Scientist: How does a small protein grip a surface where greasy side chains lie among charges of both signs? That is the problem at this site on GlpP, the glycerol-3-phosphate responsive antiterminator from Eubacteriales. Our binder has 63 residues.

The target sequence is: MINFRRVLEENPVVAAVKNNDQLDKALETDVNVIFVLFGNILDIVSISKKISAHNKIGILHIDLVDGLTNREIALQYLKEKTSFNGIISTKPQTIRSAKKLGLIAIQRVFILDSLSFQGIQNHLVDECDAVEMLPGLLFKIIDQLSKTINKPLIVGGLISDKEDVMSALKSGATCISTTKEAIWYM

The starting binder is: MSRFANNYVPRRRIRFYFKLARDLLQNDNLSVEEMTDFFSEIVPGYEPDDDFYEAFEEFRRSR

Colleague: It has to cover the nonpolar groups while leaving the charged ones water or a partner. The structures and outcomes here are all model predictions, and experiments might disagree.

At the start, the binder's first helix runs from target E9 and E10, across P12 and M186, to K162. Its second helix meets target M166, L169 and K170. This design is our reference until a mutant outranks it.

Scientist: What does N7G+L25K+Q26G+F56L do?

Colleague: It ranks better and becomes the reference. None of these positions holds a steady contact with the target, before or after. Elsewhere, binder R12 gains a salt bridge to target D30 and a hydrogen bond to the M186 backbone, and binder E41 settles against target K170. The benefit may be indirect, and no single substitution can be credited.

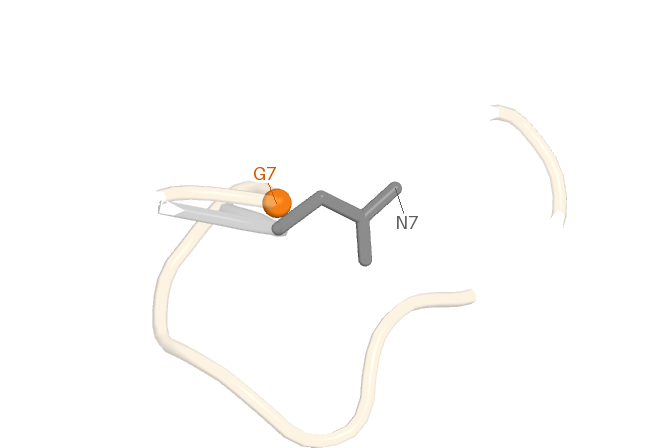
Binder substitution N7G, with no target residue near enough to draw; close-ups show old side chains in gray, new ones in orange and target residues in blue. These views use one predicted model apiece and draw its polar contacts as dashes; only those that persist from model to model count as bonds in the text.

Scientist: And L24Y, in the first helix?

Colleague: That mutant is predicted to bind far more weakly. L24 rests against target K162, E163 and M166, whereas with tyrosine the binder has no reliable placement. The larger ring and its hydroxyl probably fit badly where leucine sits.

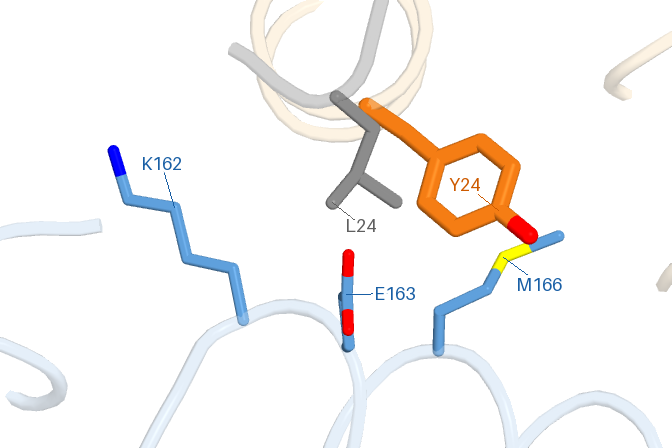
Binder substitution L24Y beside target K162, E163 and M166.

Scientist: What about I14M, in the same helix?

Colleague: It is expected to help, and we carry it forward. Neither side chain touches the target consistently, and binder E41 loses its packing against target K170, so the contacts don't explain the gain.

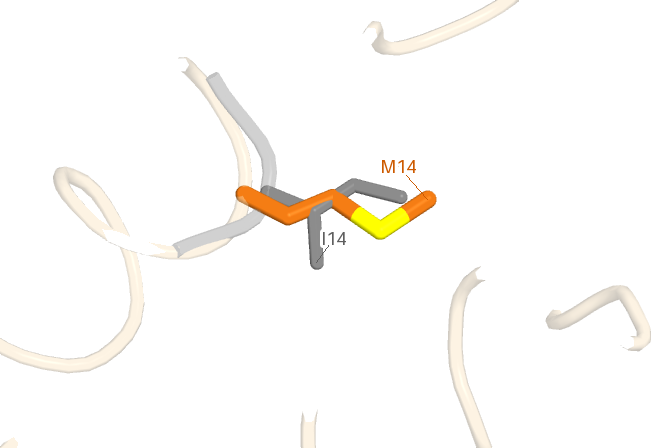
Binder substitution I14M, with no target residue within drawing range.

Scientist: How does R15Y fare, one position along?

Colleague: The modelled interface deteriorates. In the reference, R15 forms a salt bridge with target D30, while tyrosine finds no lasting partner. Binder R3 and E41 pick up packing against target G172 and K170, respectively, but that apparently doesn't repay the lost charge pair.

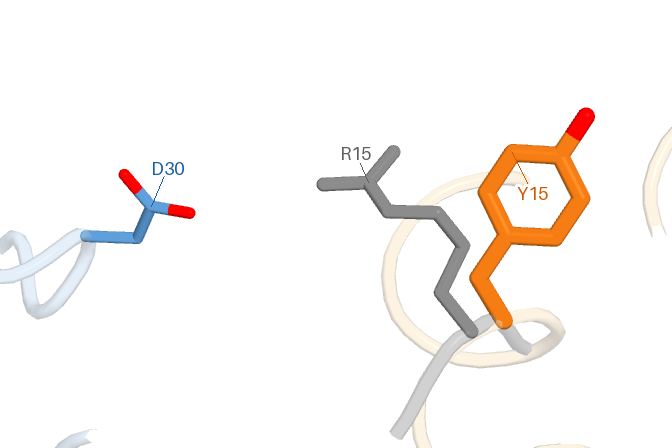
Binder substitution R15Y with target D30.

Scientist: Suppose we make K25L+D49N+A55L+L56F?

Colleague: It ranks worse, so K25 and L56 stay. This mutant restores the starting residues at those positions and also alters a loop and the third helix, all without steady target contacts. Binder R12 trades its packing on target E10 and N11 for a hydrogen bond to N11, and binder R13 loses its backbone hydrogen bond with E10. That suggests a shift in the first helix, though we can't say which substitution causes it.

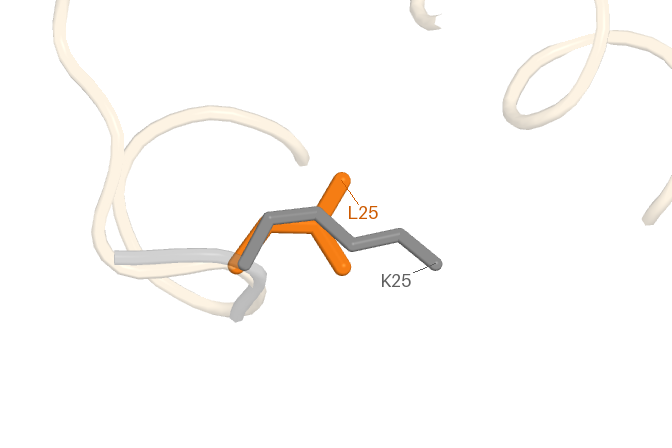
Binder substitution K25L, with no target residue close enough to show.

Scientist: What happens with G7N+D37A?

Colleague: The modelled interface improves, making this the reference. Loop position 7 returns to asparagine, and the second helix loses a negative charge. Neither position engages the target steadily in either form, so the contacts offer no explanation. Alanine generally suits a helix better than aspartate does, but its effect isn't isolated here.

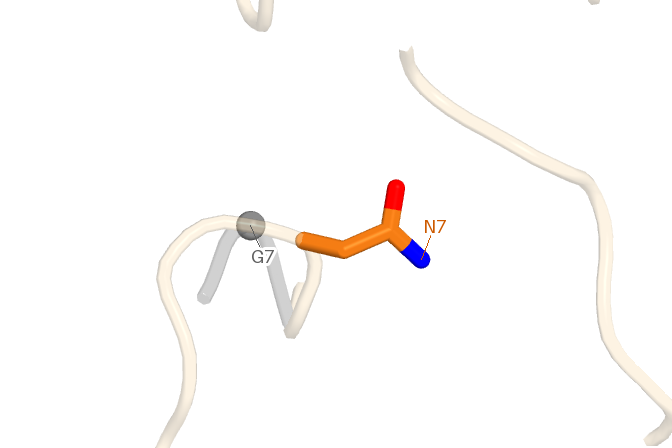
Binder substitution G7N, with no target residue near enough to appear.

Scientist: And P10H+E41W?

Colleague: This pair is expected to hurt a great deal. H10, in the loop before the first helix, keeps proline's contacts with target E9 and E10 and adds a hydrogen bond to E10. W41 lies against target M166 and K170, with a backbone hydrogen bond to K170, but glutamate's salt bridge to that lysine is gone. Binder R15 also loses target D30, R12 loses the target's M186 backbone, and I42 moves from target L169 to K170. The new hydrogen bonds seem poor compensation.

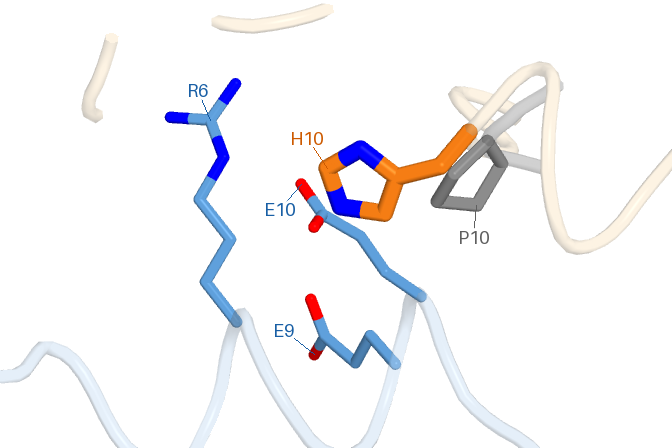
Binder substitution P10H near target R6, E9 and E10.

Scientist: What does E41G do by itself?

Colleague: It ranks far worse. From the second helix, E41 leans on target M166 and pairs with K170, whereas glycine only grazes K170. The bridge from binder R15 to target D30 disappears too. This single substitution points to glutamate's packing and charge as valuable, although glycine may also loosen the helix.

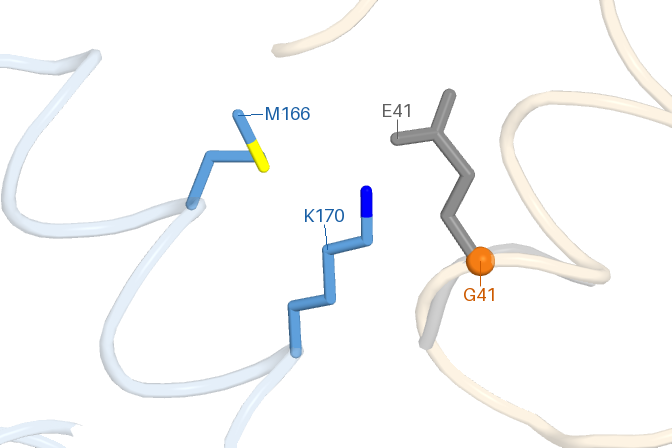
Binder substitution E41G with target M166 and K170.

Scientist: Back in the first helix, how about K19Q+D23I?

Colleague: Much weaker binding is predicted. K19 lies against target M186, which glutamine scarcely reaches. I23 touches target K162 and M186 but cannot reproduce aspartate's salt bridge to K162. Binder R12 also lets go of target N11, D30 and M186. Binder R3 finds target D143 and the S171 backbone, but comes near the like-charged K147. Lost charge pairing is a plausible cause, with the blame unresolved between the substitutions.

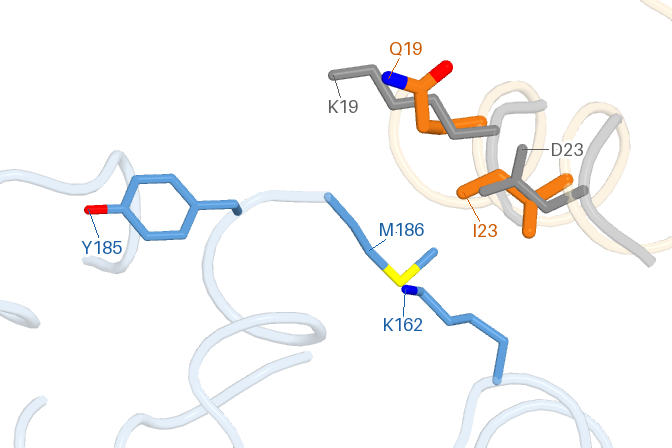
Binder substitutions D23I and K19Q beside target K162, Y185 and M186.

Scientist: What is the result for R12I?

Colleague: It is expected to hurt. Isoleucine preserves the packing against target E10 and N11 but gives up arginine's salt bridge to D30 and hydrogen bond to the M186 backbone. Binder K19 now bonds to that backbone, while binder R15 loses D30. I infer that arginine's charged tip supplies something that packing alone cannot.

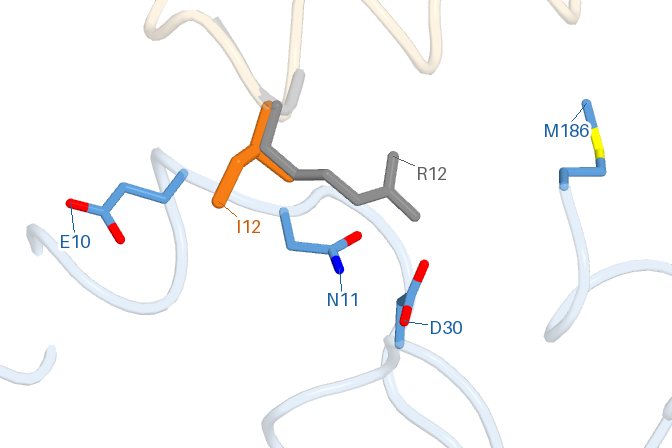
Binder substitution R12I among target E10, N11, D30 and M186.

Scientist: And the combination R12K+R15V+D23G+E41H?

Colleague: The modelled interface deteriorates sharply. K12 stays positive but retains only the packing on target E10, and V15 has no stable contact, so neither pairs with target D30. G23 merely brushes target K162, and H41 touches target K170 without the salt bridge or the M166 contact. Binder R13 also loses hydrogen bonds to the target backbone at L8 and E10. Removing charge pairs around the site probably outweighs the nonpolar contacts gained by binder F16 and L20.

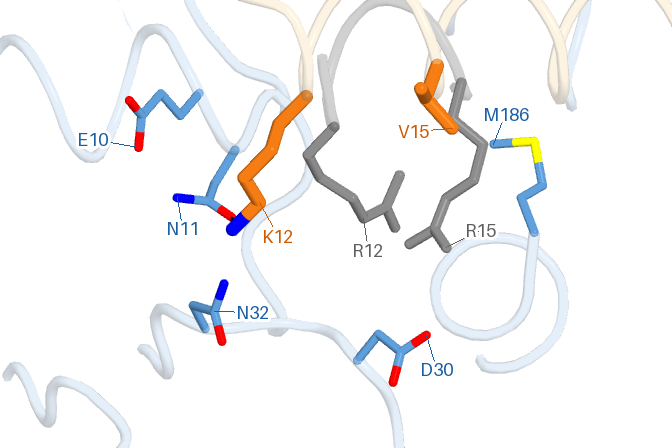
Binder substitutions R12K and R15V with target E10, N11, D30, N32 and M186.

Scientist: Where does L20W+F38Y land?

Colleague: It ranks far worse, and no dependable bound arrangement emerges. In the reference, L20 nestles among target K162, M166 and M186, and F38 meets M166 from the second helix. Tryptophan may crowd that space, or tyrosine may bury an unpartnered hydroxyl. The pair doesn't distinguish these possibilities.

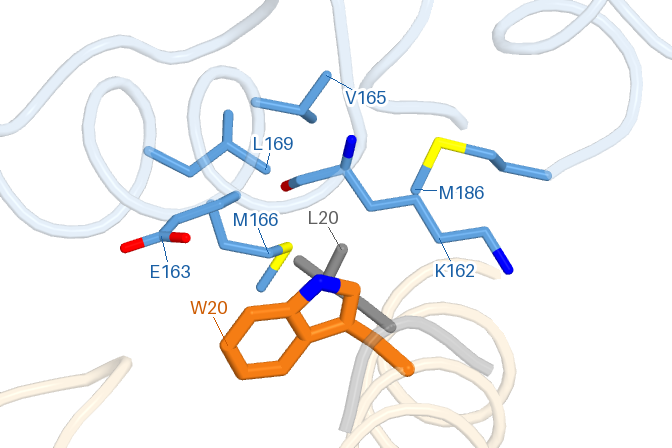
Binder substitution L20W among target K162, E163, V165, M166, L169 and M186.

Scientist: How does E41R+I42V compare with the reference?

Colleague: It is predicted to bind much more weakly. Arginine replaces the negative partner of target K170 with a like charge and hardly touches it. The shorter V42 keeps target M166 but loses L169, which binder F16 now contacts. Binder P10 also parts from target E9, and binder R15 from D30. Both charge reversal and reduced reach could contribute.

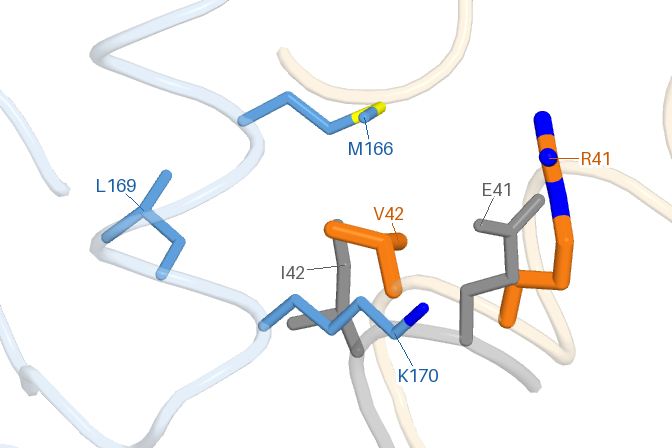
Binder substitutions I42V and E41R beside target M166, L169 and K170.

Scientist: What about F38L alone?

Colleague: That is expected to hurt badly. Phenylalanine reaches target M166, while leucine makes no persistent target contact, and a new contact between binder L20 and target V165 doesn't rescue it. Being nonpolar seems insufficient here. The ring's length and shape probably matter, perhaps also for the binder's own packing.

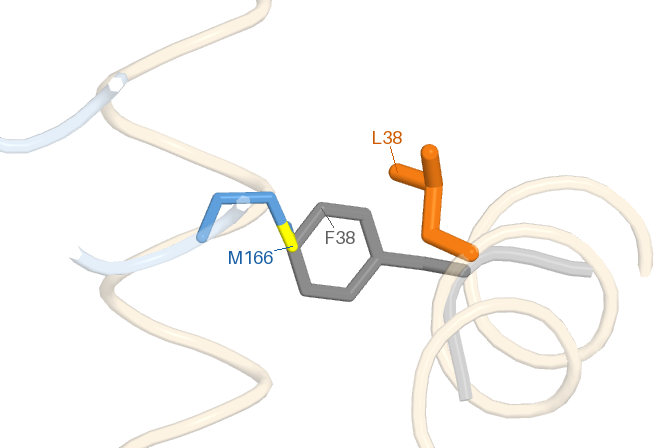
Binder substitution F38L with target M166.

Scientist: And R12S+R15K?

Colleague: This mutant ranks worse. Serine hydrogen bonds to the backbone of target E10 but gives up arginine's contacts, and binder K19 again takes over the bond to the target's M186 backbone. K15 keeps a positive charge yet doesn't hold target D30. Arginine's longer reach may be needed, although R15 also lost that bridge with R12I, so the change at 12 could be responsible.

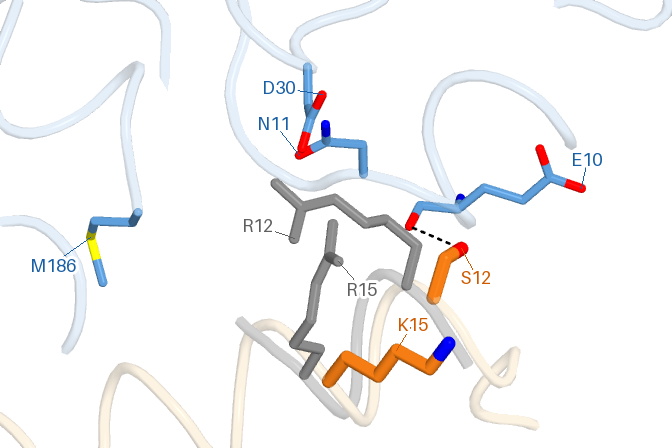
Binder substitutions R12S and R15K near target E10, N11, D30 and M186.

Scientist: What comes of R12F+Y17I+D23S+I42N?

Colleague: The modelled interface deteriorates severely, leaving the binder's position uncertain. The substitutions remove the charges that R12 and D23 offer to target D30 and K162, and put a polar amide where I42 covers target M166 and L169. Y17 only skims L169 in the reference. Any of these changes could contribute, and there are no trustworthy new contacts to examine.

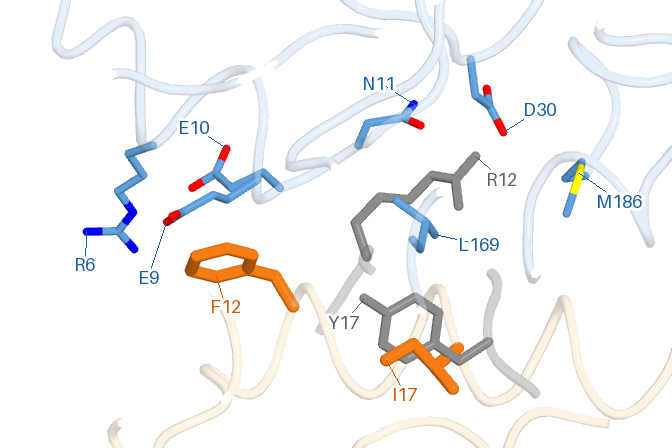
Binder substitutions R12F and Y17I with target R6, E9, E10, N11, D30, L169 and M186.

Scientist: How about R13L+F16M+K19Y+D23H?

Colleague: Predicted binding is far weaker, with no convincing placement on the target. R13 normally hydrogen bonds to the target backbone at L8, E9 and T174, which a leucine side chain cannot do. F16 sits against target P12, V13, V165 and M186, while K19 touches M186 and D23 pairs with target K162. Disturbing polar and nonpolar anchors together probably explains the result, but their shares are unknown.

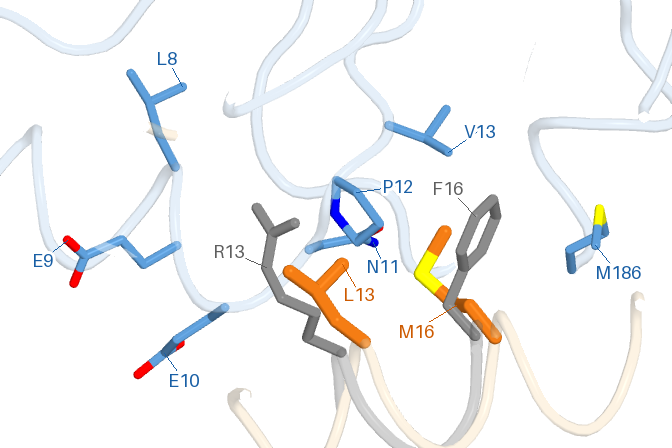
Binder substitutions R13L and F16M, overlaid on the reference pose, with target L8, E9, E10, N11, P12, V13 and M186.

Scientist: Which design is best overall?

Colleague: The reference established by G7N+D37A. It ranks far better than the start, and its interface is predicted with confidence. With position 7 restored, it carries I14M+L25K+Q26G+D37A+F56L, none of which steadily contacts the target.

Its sequence is: MSRFANNYVPRRRMRFYFKLARDLKGNDNLSVEEMTAFFSEIVPGYEPDDDFYEALEEFRRSR

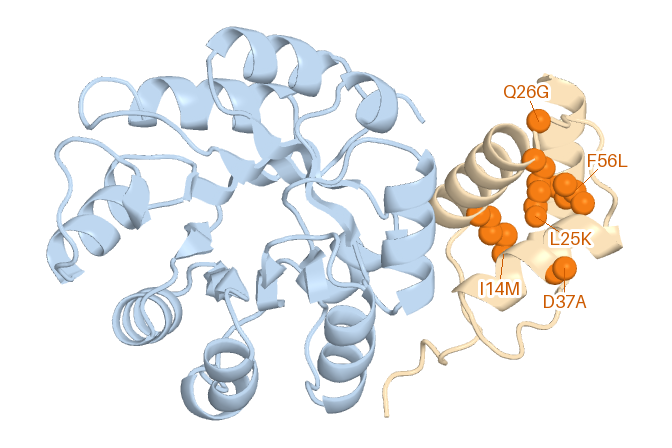
The whole final complex, with the target pale blue, the binder pale orange and side chains that differ from the start as orange spheres.

Scientist: So what does this target want from a binder?

Colleague: The predictions favor a closely fitted nonpolar center: binder F16 over target P12 and V13, with binder L20, L24, F38 and I42 around target M166. Single substitutions support leucine at 24 and phenylalanine at 38, while the others rest on contacts and combined mutants.

Around that center, they favor binder arginines at 12 and 15 facing target D30, and R13 bonding to the target backbone. They also favor acidic side chains at binder 23 and 41 facing target K162 and K170, although positions 13 and 23 are never changed alone.

The things to avoid appear to be extra bulk or shortened reach in the center, and removing or reversing the surrounding charges. The predicted gains come from keeping those interface residues and changing positions that make no steady contact with the target.